Scientist: The surface this nanobody covers combines strands, loops and one face of a helix. It belongs to a HicB-like antitoxin domain-containing protein from Pseudomonadota.

Target: MKAFALAIYKDADNPTYGVVVPDVPGCYPCGDTIEAAIEDSKAAIKAHIEFMLENDLEVDLTTHSIEELRANADYADAIAWGIAEIDESNLSAKQTRFNVSWPEYLLAQVDRYAAENHDTRSGFLAKAALAEIERKTKAAI

Starting nanobody: QLQLVESGGGLVQAGGSMRLSCAASRNISNYDLGWHRQAPGKQRELVAKIFDGGTYYADSVKGRFTISRDNTKNTVYLQMNSLKVEDTAVYYCAAILPRGYKWYWGQGTQVTVSS

Predicted structure:
Amino acid sequence: MKAFALAIYKDADNPTYGVVVPDVPGCYPCGDTIEAAIEDSKAAIKAHIEFMLENDLEVDLTTHSIEELRANADYADAIAWGIAEIDESNLSAKQTRFNVSWPEYLLAQVDRYAAENHDTRSGFLAKAALAEIERKTKAAI
Amino acid sequence: QLQLVESGGGLVQAGGSMRLSCAASRNISNYDLGWHRQAPGKQRELVAKIFDGGTYYADSVKGRFTISRDNTKNTVYLQMNSLKVEDTAVYYCAAILPRGYKWYWGQGTQVTVSS
């Protein structure tokens, strides 16, 4: 699960609430109410990320807190802030296959863990790789 | 302030084609641009957008609709082909200043697809 901050805007001459998603540039959800705009943000972020993955564009799912983002003057006119949670494991993305050479004992451990947790070899390995990438990225600050 | 005016809507038979235009009052080269639609009793939904990463289309219109822009004419277009009855809606042009968080909407143009 990733929590994306939402900067919510309403201009007097605008019939809708607009949303900027600072961590997903080019994603602009909206709605007739704040609640509708937040709900639209969940679908819009998922669709935008799936579009980028489908087109082999670089996807950076690094997120920032509302506290960090509110300090940026670019968002000073936001009237409210919200959160949209996205389950990365539910993203529809282009699949590819590749081969690896691994020690048999390690692969057996992976397969046993995945089976015990209602997962697949490929599903578990993808989650593990994402977790390690995220850990290394945070440590580089 | 940016003003947006849609045109080109009307009545069309299913399977037909129609092109919507959105004239902007100012230069649009720095804006992300989109078309949304709203059918009776439904929420406004994104149909297509142009941004730095390319063009995006909703699944319901992919392969049938094409968004484009002409920055020299300050105009954004929506080419709609193979129209279906479910495409009947008011179509709205949108422009968003990416770093400025400023949203602009047009007044809308009615598209009615008859069977």
């Amino acid at each position: 699960m990733k929590a994306f901050a939402l900067a919510i805007y309403k201009d007097a001459d605008n019939p809708t609430y607009g949303v900027v998603v600072p961590d997903v540039p080019g994603c602009y959800p909206c709605g007739d109410t704040i609640e509708a705009a937040i709900e639209d943000s969940k679908a819009a972020i998922k669709a935008h990320i799936e579009f980028m993955l489908e087109n082999d564009l670089e996807v950076d799912l690094t997120t920032h807190s509302i506290e960090e983002l509110r300090a940026n003057a670019d968002y000073a006119d936001a009237i409210a802030w919200g959160i949209a949670e996205i389950d990365e494991s539910n993203l529809s993305a282009k699949q590819t296959r590749f081969n690896v050479s691994w020690p048999e004992y390690l692969l057996a451990q992976v397969d046993r863990y995945a089976a015990e947790n209602h997962d697949t070899r490929s599903g578990f390995l993808a989650k593990a790789a994402l977790a390690e990438i995220e850990r290394k990225t945070k440590a580089a600050i | 302030q940016l003003q947006l005016v849609e045109s080109g809507g009307g009545l069309v038979q299913a399977g037909g084609s129609m092109r919507l235009s959105c004239a902007a009052s100012r230069n649009i080269s720095n804006y992300d641009l989109g078309w949304h639609r709203q059918a009776p009793g439904k929420q406004r939904e994104l149909v297509a957008k142009i941004f730095d990463g390319g063009t995006y289309y909703a699944d319901s219109v992919k392969g049938r609709f094409t968004i484009s822009r002409d920055n020299t004419k300050n105009t954004v277009y929506l080419q709609m082909n193979s129209l279906k009855v479910e495409d009947t809606a008011v179509y709205y042009c949108a422009a968003i200043l990416p770093r400025g968080y400023k949203w602009y909407w047009g007044q809308g143009t009615q598209v009615t697809v008859s069977s």

Colleague: All the structures and outcomes here are computed, not measured. Numbering runs sequentially along each chain, without an antibody scheme. At the start, the binder's CDR2 lies against the helix carrying target His48 and Phe51, CDR3 covers the strands around target Tyr9 and Val20, and CDR1 and CDR3 meet at target Tyr28.

Scientist: Would ordering Tyr101Pro give me a better binder than I have now?

Colleague: Yes, a far better one is predicted, and it becomes the running best. At this CDR3 position, tyrosine rests against target Tyr9, Val20 and Asp74. Proline keeps those neighbours and adds Tyr75, while binder Arg44 gains hydrogen bonds to target Asn14 and Thr16. The compact ring may fit this largely hydrophobic patch better while stiffening the loop.

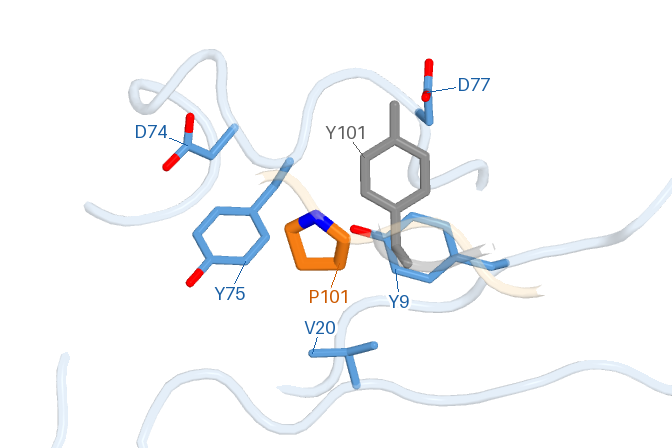
Tyr101Pro beside target Tyr9, Val20, Asp74 and Tyr75, with the old side chain gray, the new one orange and target residues blue. Throughout, dashed lines are the polar contacts of just the one model drawn; the text follows the consensus of the predictions, so the two can differ.

Scientist: Does the variant with Gly54Leu and Thr55Pro lose or gain affinity?

Colleague: It gains predicted affinity, and both mutations carry forward. In CDR2, Gly54 has no lasting contact, whereas leucine reaches target Phe51, Asn55 and Leu57. Position 55 only grazes target Phe51 either way. Burying leucine plausibly helps, but its effect cannot be separated from the proline's.

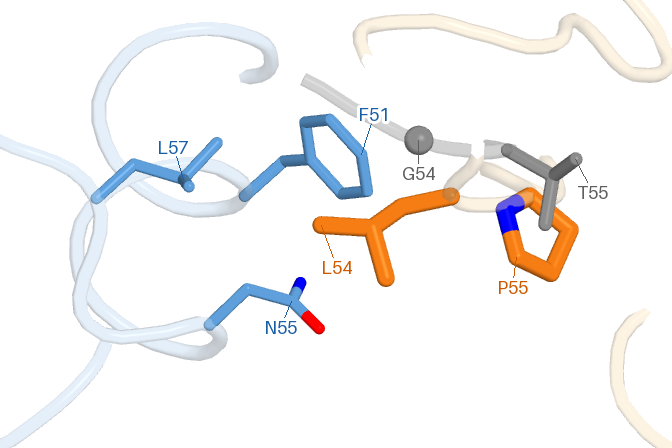
Gly54Leu and Thr55Pro with target Phe51, Asn55 and Leu57.

Scientist: Is the variant with Asp32Ile, Asp52Arg and Pro101Gly stronger or weaker than the running best?

Colleague: Far weaker, by prediction. It has no reliable placement on the target, so its contacts are unknown. Isoleucine cannot make binder Asp32's side-chain hydrogen bond to target Tyr28, glycine lacks Pro101's ring, and arginine reverses a charge beside target Leu57. Any of these could contribute.

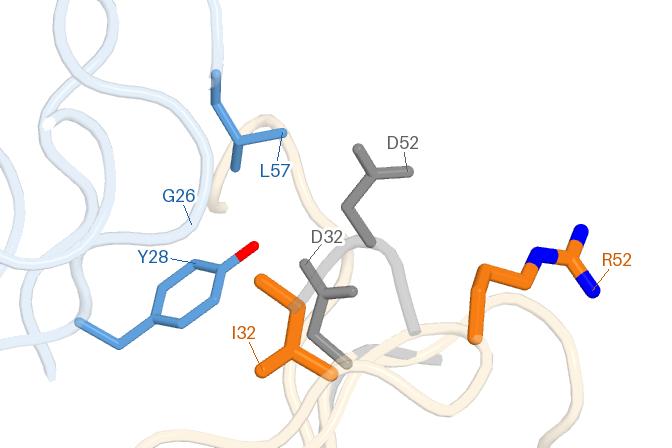
Asp52Arg and Asp32Ile laid onto the earlier pose, near target Gly26, Tyr28 and Leu57.

Scientist: Does the variant with Leu54Phe, Pro101Val and Trp103Gly retain less affinity than the running best?

Colleague: Yes, far less is expected. Binder Trp103 in CDR3 lies against target Tyr9, Gly18, Val19 and Tyr28 and hydrogen-bonds to Val19's backbone. Glycine gives all that up, probably leaving a gap. Val101 also loses target Val20, while Phe54 keeps leucine's partners.

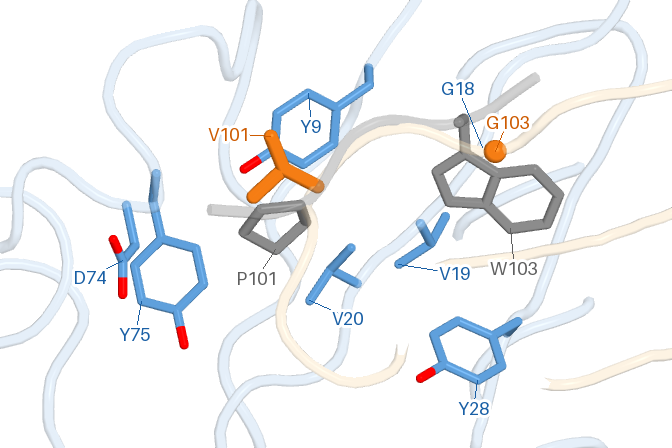
Trp103Gly and Pro101Val with target Tyr9, Val19, Val20 and Tyr28.

Scientist: Assess whether Asp32Leu, Ile96Leu and Tyr104Ile together are likely to gain or lose affinity.

Colleague: A large loss is predicted. Both leucines still touch target Tyr28, but position 32 no longer hydrogen-bonds to it, and position 104 loses its faint contact with target Asp11. Binder Pro101 also parts from target Val20, and Trp103 from target Tyr9, suggesting that CDR3 sits less snugly.

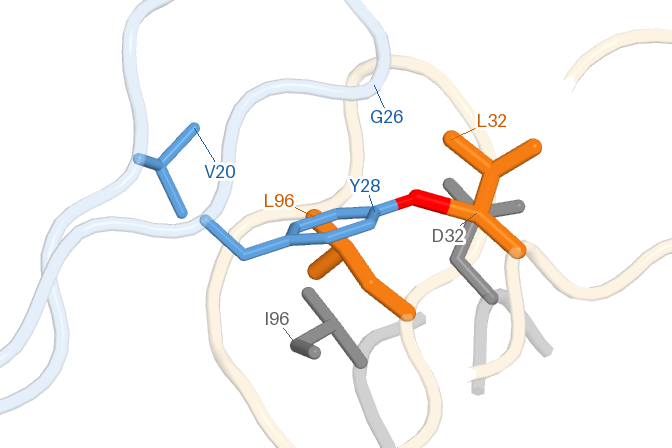
Asp32Leu and Ile96Leu with target Val20, Gly26 and Tyr28.

Scientist: Would swapping the running best for the Leu54Val and Ile96Thr variant improve our hit?

Colleague: No, it is a predicted setback. Valine keeps leucine's partners with less bulk, and threonine puts a polar group where isoleucine meets target Tyr28. Binder Asp32 trades its side-chain hydrogen bond to that tyrosine for a backbone one, and Pro101 loses target Tyr9 and Val20. Looser packing may be the cost.

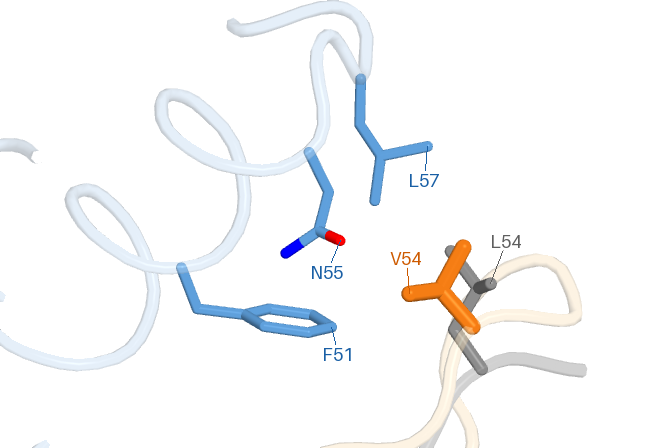
Leu54Val with target Phe51, Asn55 and Leu57.

Scientist: Would ordering Phe51Gly, Trp103Pro and Tyr104Trp together give me a better binder?

Colleague: No, the prediction is far worse, with no trustworthy bound arrangement. Binder Phe51 normally nestles against target Pro25, Gly26, His48, Phe51 and Leu57. Removing it along with Trp103 strips large rings from both CDR2 and CDR3, which tryptophan at the peripheral position 104 apparently cannot offset.

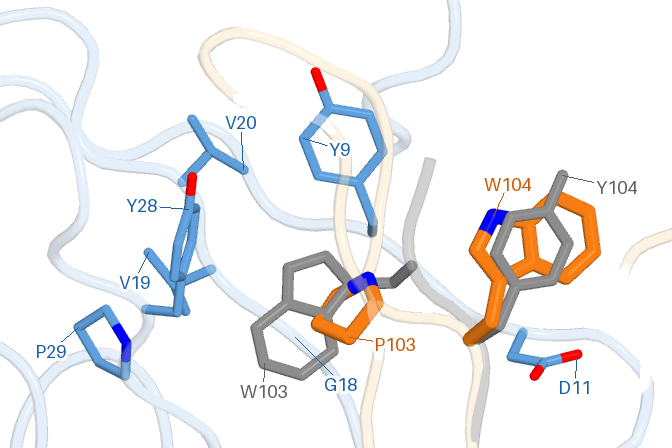
Trp103Pro and Tyr104Trp laid onto the earlier pose, near target Tyr9, Asp11, Val19 and Tyr28.

Scientist: Tell me whether Pro101Phe with Tyr104Pro loses or gains affinity.

Colleague: It loses modelled affinity. Phenylalanine leaves proline's hydrophobic partners, target Tyr9, Val20 and Tyr75, and rests on Asp74 instead. Position 104 still skims target Asp11, but binder Asp32 loses its hold on target Tyr28, so the disturbance seems to spread beyond CDR3.

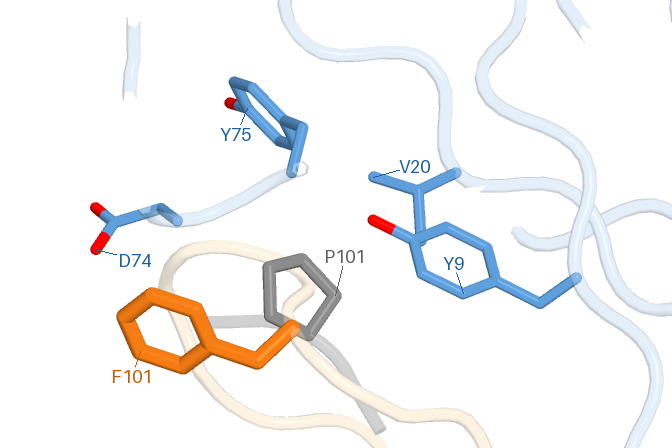
Pro101Phe with target Tyr9, Val20, Asp74 and Tyr75.

Scientist: Which better describes Tyr56Asn with Gly100Pro, stronger or weaker?

Colleague: Neither; it is predicted to bind about equally, so the running best stays. Asparagine preserves tyrosine's contact with target Phe51, and proline settles against target Asp74, which glycine only brushes. The mutations could each be neutral, or they could cancel.

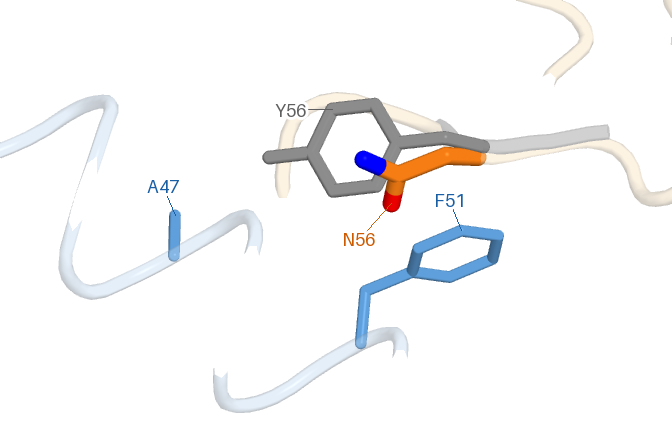
Tyr56Asn with target Ala47 and Phe51.

Scientist: Does the Arg99Lys variant retain less affinity?

Colleague: No, about the same is expected, and arginine stays. In this design, that CDR3 arginine has no persistent target contact. Lysine keeps the positive charge and hardly reaches target Asp74, so little changes at the interface.

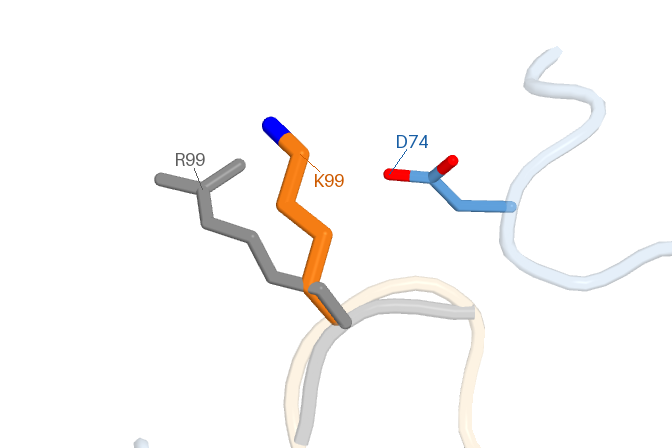
Arg99Lys with target Asp74.

Scientist: Is the variant with Phe51Glu, Ile96Phe and Trp103Asp likely to gain or lose affinity?

Colleague: It is predicted to lose a great deal. No dependable complex emerges, but the old contacts suggest why. Carboxylates replace rings on largely nonpolar surfaces, where burying charge is costly, and phenylalanine at 96 may crowd target Tyr28.

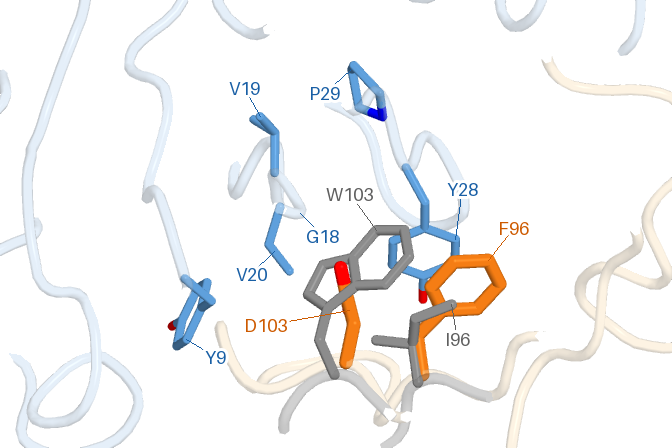
Trp103Asp and Ile96Phe laid onto the earlier pose, near target Tyr9, Val19, Val20 and Tyr28.

Scientist: Would switching to Ile96Met with Pro101Trp improve our hit?

Colleague: No, the computed result is a setback. Methionine still meets target Tyr28. Tryptophan keeps proline's partners and adds target Asp74, including a hydrogen bond to its backbone. However, binder Trp103 shifts from target Tyr9 toward Pro29 and Cys30, and binder Phe51 loses target Pro25. Local gains may come at the neighbours' expense.

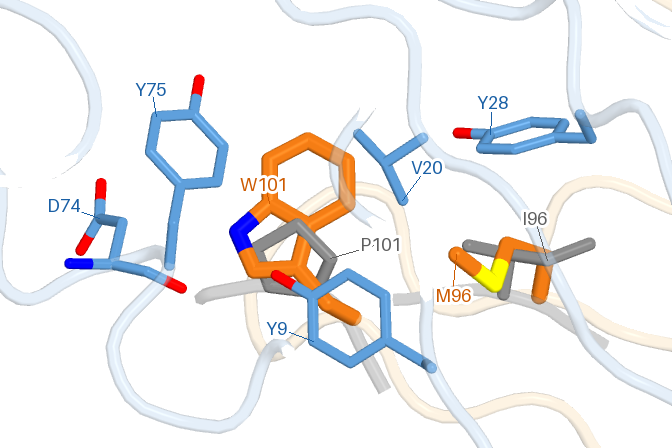
Pro101Trp and Ile96Met with target Tyr9, Tyr28, Asp74 and Tyr75.

Scientist: Would ordering Asp32Leu with Tyr56Trp give me a better binder?

Colleague: No, a worse one is predicted. Leucine stays against target Tyr28 but cannot hydrogen-bond to it, while tryptophan finds no partner beyond the target Phe51 that tyrosine already touches. The missing bond is a plausible cause, though it is not isolated here.

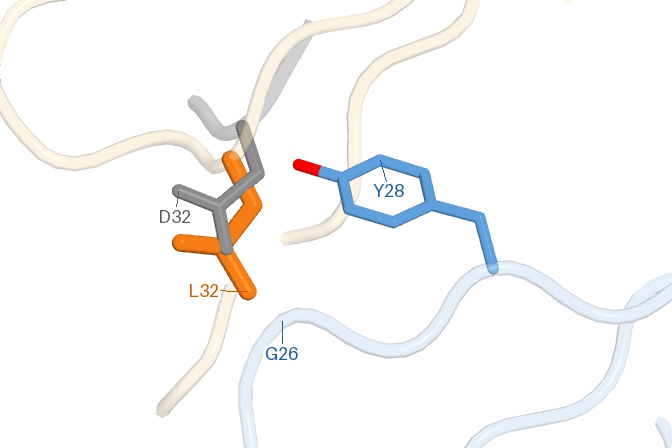
Asp32Leu with target Gly26 and Tyr28.

Scientist: Does combining Tyr56Phe, Gly100Pro and Trp103Phe lose or gain affinity?

Colleague: It gains predicted affinity and becomes the running best. Phe56 adds target Ala47 alongside target Phe51, and Pro100 makes firmer contact with target Asp74. Phe103 gives up the hydrogen bond to target Val19 but keeps tryptophan's packing partners and adds Val20. Nonpolar rings seem to suit these surfaces, although no single mutation can take the credit.

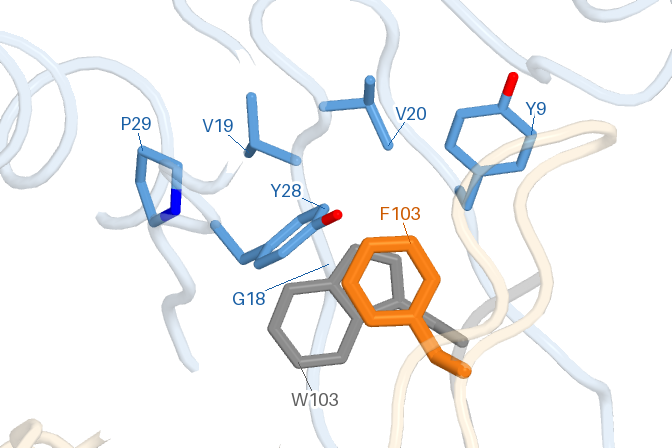
Trp103Phe with target Tyr9, Gly18, Val19, Val20 and Tyr28.

Scientist: Is Asp32Asn with Leu54Ile stronger or weaker than that running best?

Colleague: Neither; modelled binding is about equivalent, and the pair is not kept. Asparagine preserves the hydrogen bond to target Tyr28, and isoleucine still meets target Phe51, Asn55 and Leu57. This suggests that position 32 needs hydrogen bonding more than charge.

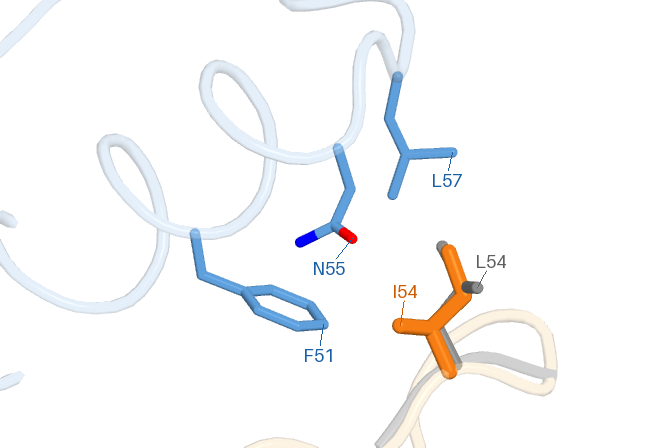
Leu54Ile with target Phe51, Asn55 and Leu57.

Scientist: Does the variant with Phe56Val, Pro100Gly and Pro101Tyr retain less affinity?

Colleague: Yes, far less, by prediction. Valine no longer reaches target Ala47, and glycine only skims target Asp74. Tyrosine keeps Pro101's partners and adds target Tyr28, but binder Phe103 loses target Val19. Removing both prolines may also make CDR3 floppier.

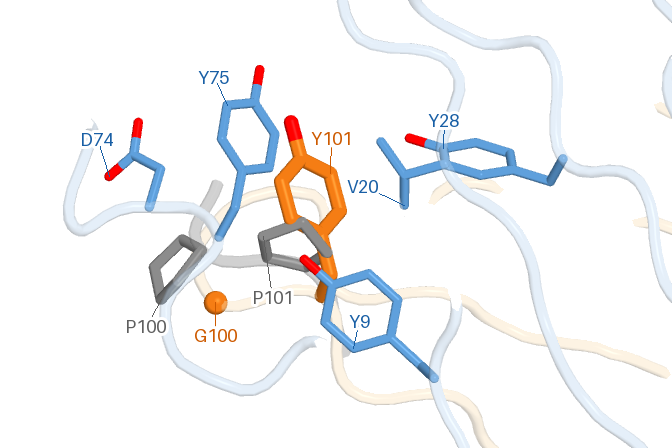
Pro101Tyr and Pro100Gly with target Tyr9, Val20, Tyr28, Asp74 and Tyr75.

Scientist: Assess whether Asp32Pro is likely to gain or lose affinity.

Colleague: It is expected to lose affinity. Proline lies against target Gly26 and Tyr28, and a backbone hydrogen bond to that tyrosine replaces aspartate's side-chain one. As a lone mutation, it supports a polar side chain here, though proline might also strain CDR1.

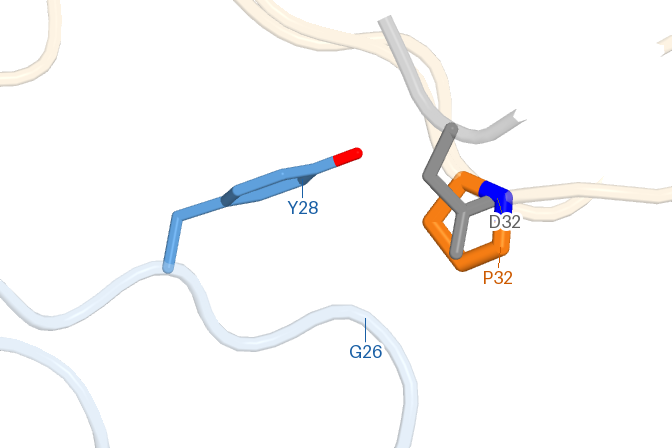
Asp32Pro with target Gly26 and Tyr28.

Scientist: Would swapping the running best for Pro98Trp improve our hit?

Colleague: No, it is predicted to be a lateral change. This CDR3 proline scarcely meets target Tyr28, whereas tryptophan spreads across target Val20, Val21, Pro22, Pro25 and Tyr28. The contacts do not explain why that brings no benefit.

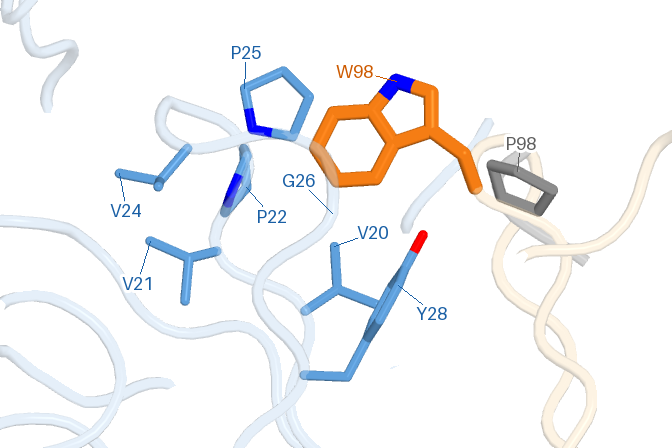
Pro98Trp with target Val20, Val21, Pro22, Pro25 and Tyr28.

Scientist: Which design is best overall?

Colleague: The one carrying Gly54Leu, Thr55Pro, Tyr56Phe, Gly100Pro, Tyr101Pro and Trp103Phe. It is predicted to bind far better than the start, with a confidently modelled interface.

Its sequence: QLQLVESGGGLVQAGGSMRLSCAASRNISNYDLGWHRQAPGKQRELVAKIFDGLPFYADSVKGRFTISRDNTKNTVYLQMNSLKVEDTAVYYCAAILPRPPKFYWGQGTQVTVSS

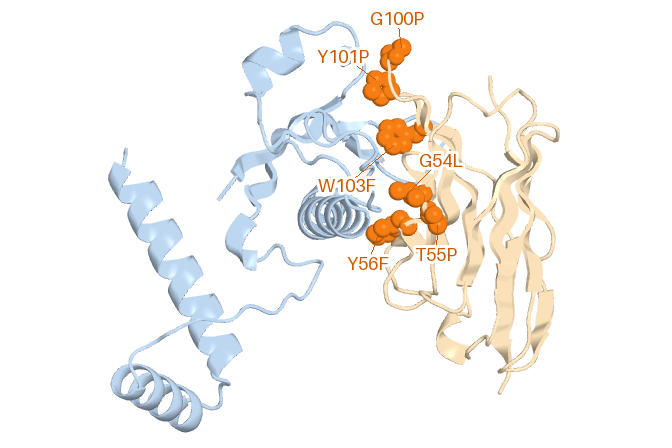
The final complex, with the target pale blue, the binder pale orange and side chains that differ from the start as orange spheres.

Scientist: What does this target want from a binder?

Colleague: In CDR3, the predictions favor compact nonpolar rings: Pro101 against target Tyr9, Val20 and Tyr75, Phe103 across the strands, and Pro100 beside target Asp74. At target Tyr28, they favor binder Ile96 and a hydrogen-bonding aspartate or asparagine at 32.

Along the helix, they favor binder Phe51 and Phe56, with leucine or isoleucine at 54, all gathered around the target's own Phe51. Binder Lys49 hydrogen-bonds to target Gly26 and His48, though no variant tests it.

They disfavor nonpolar residues at 32, bulky aromatics at 101, and glycine or acids at 51 and 103, although much of that evidence comes from combined mutations. A larger side chain that merely touches more of the target does not reliably improve predicted binding.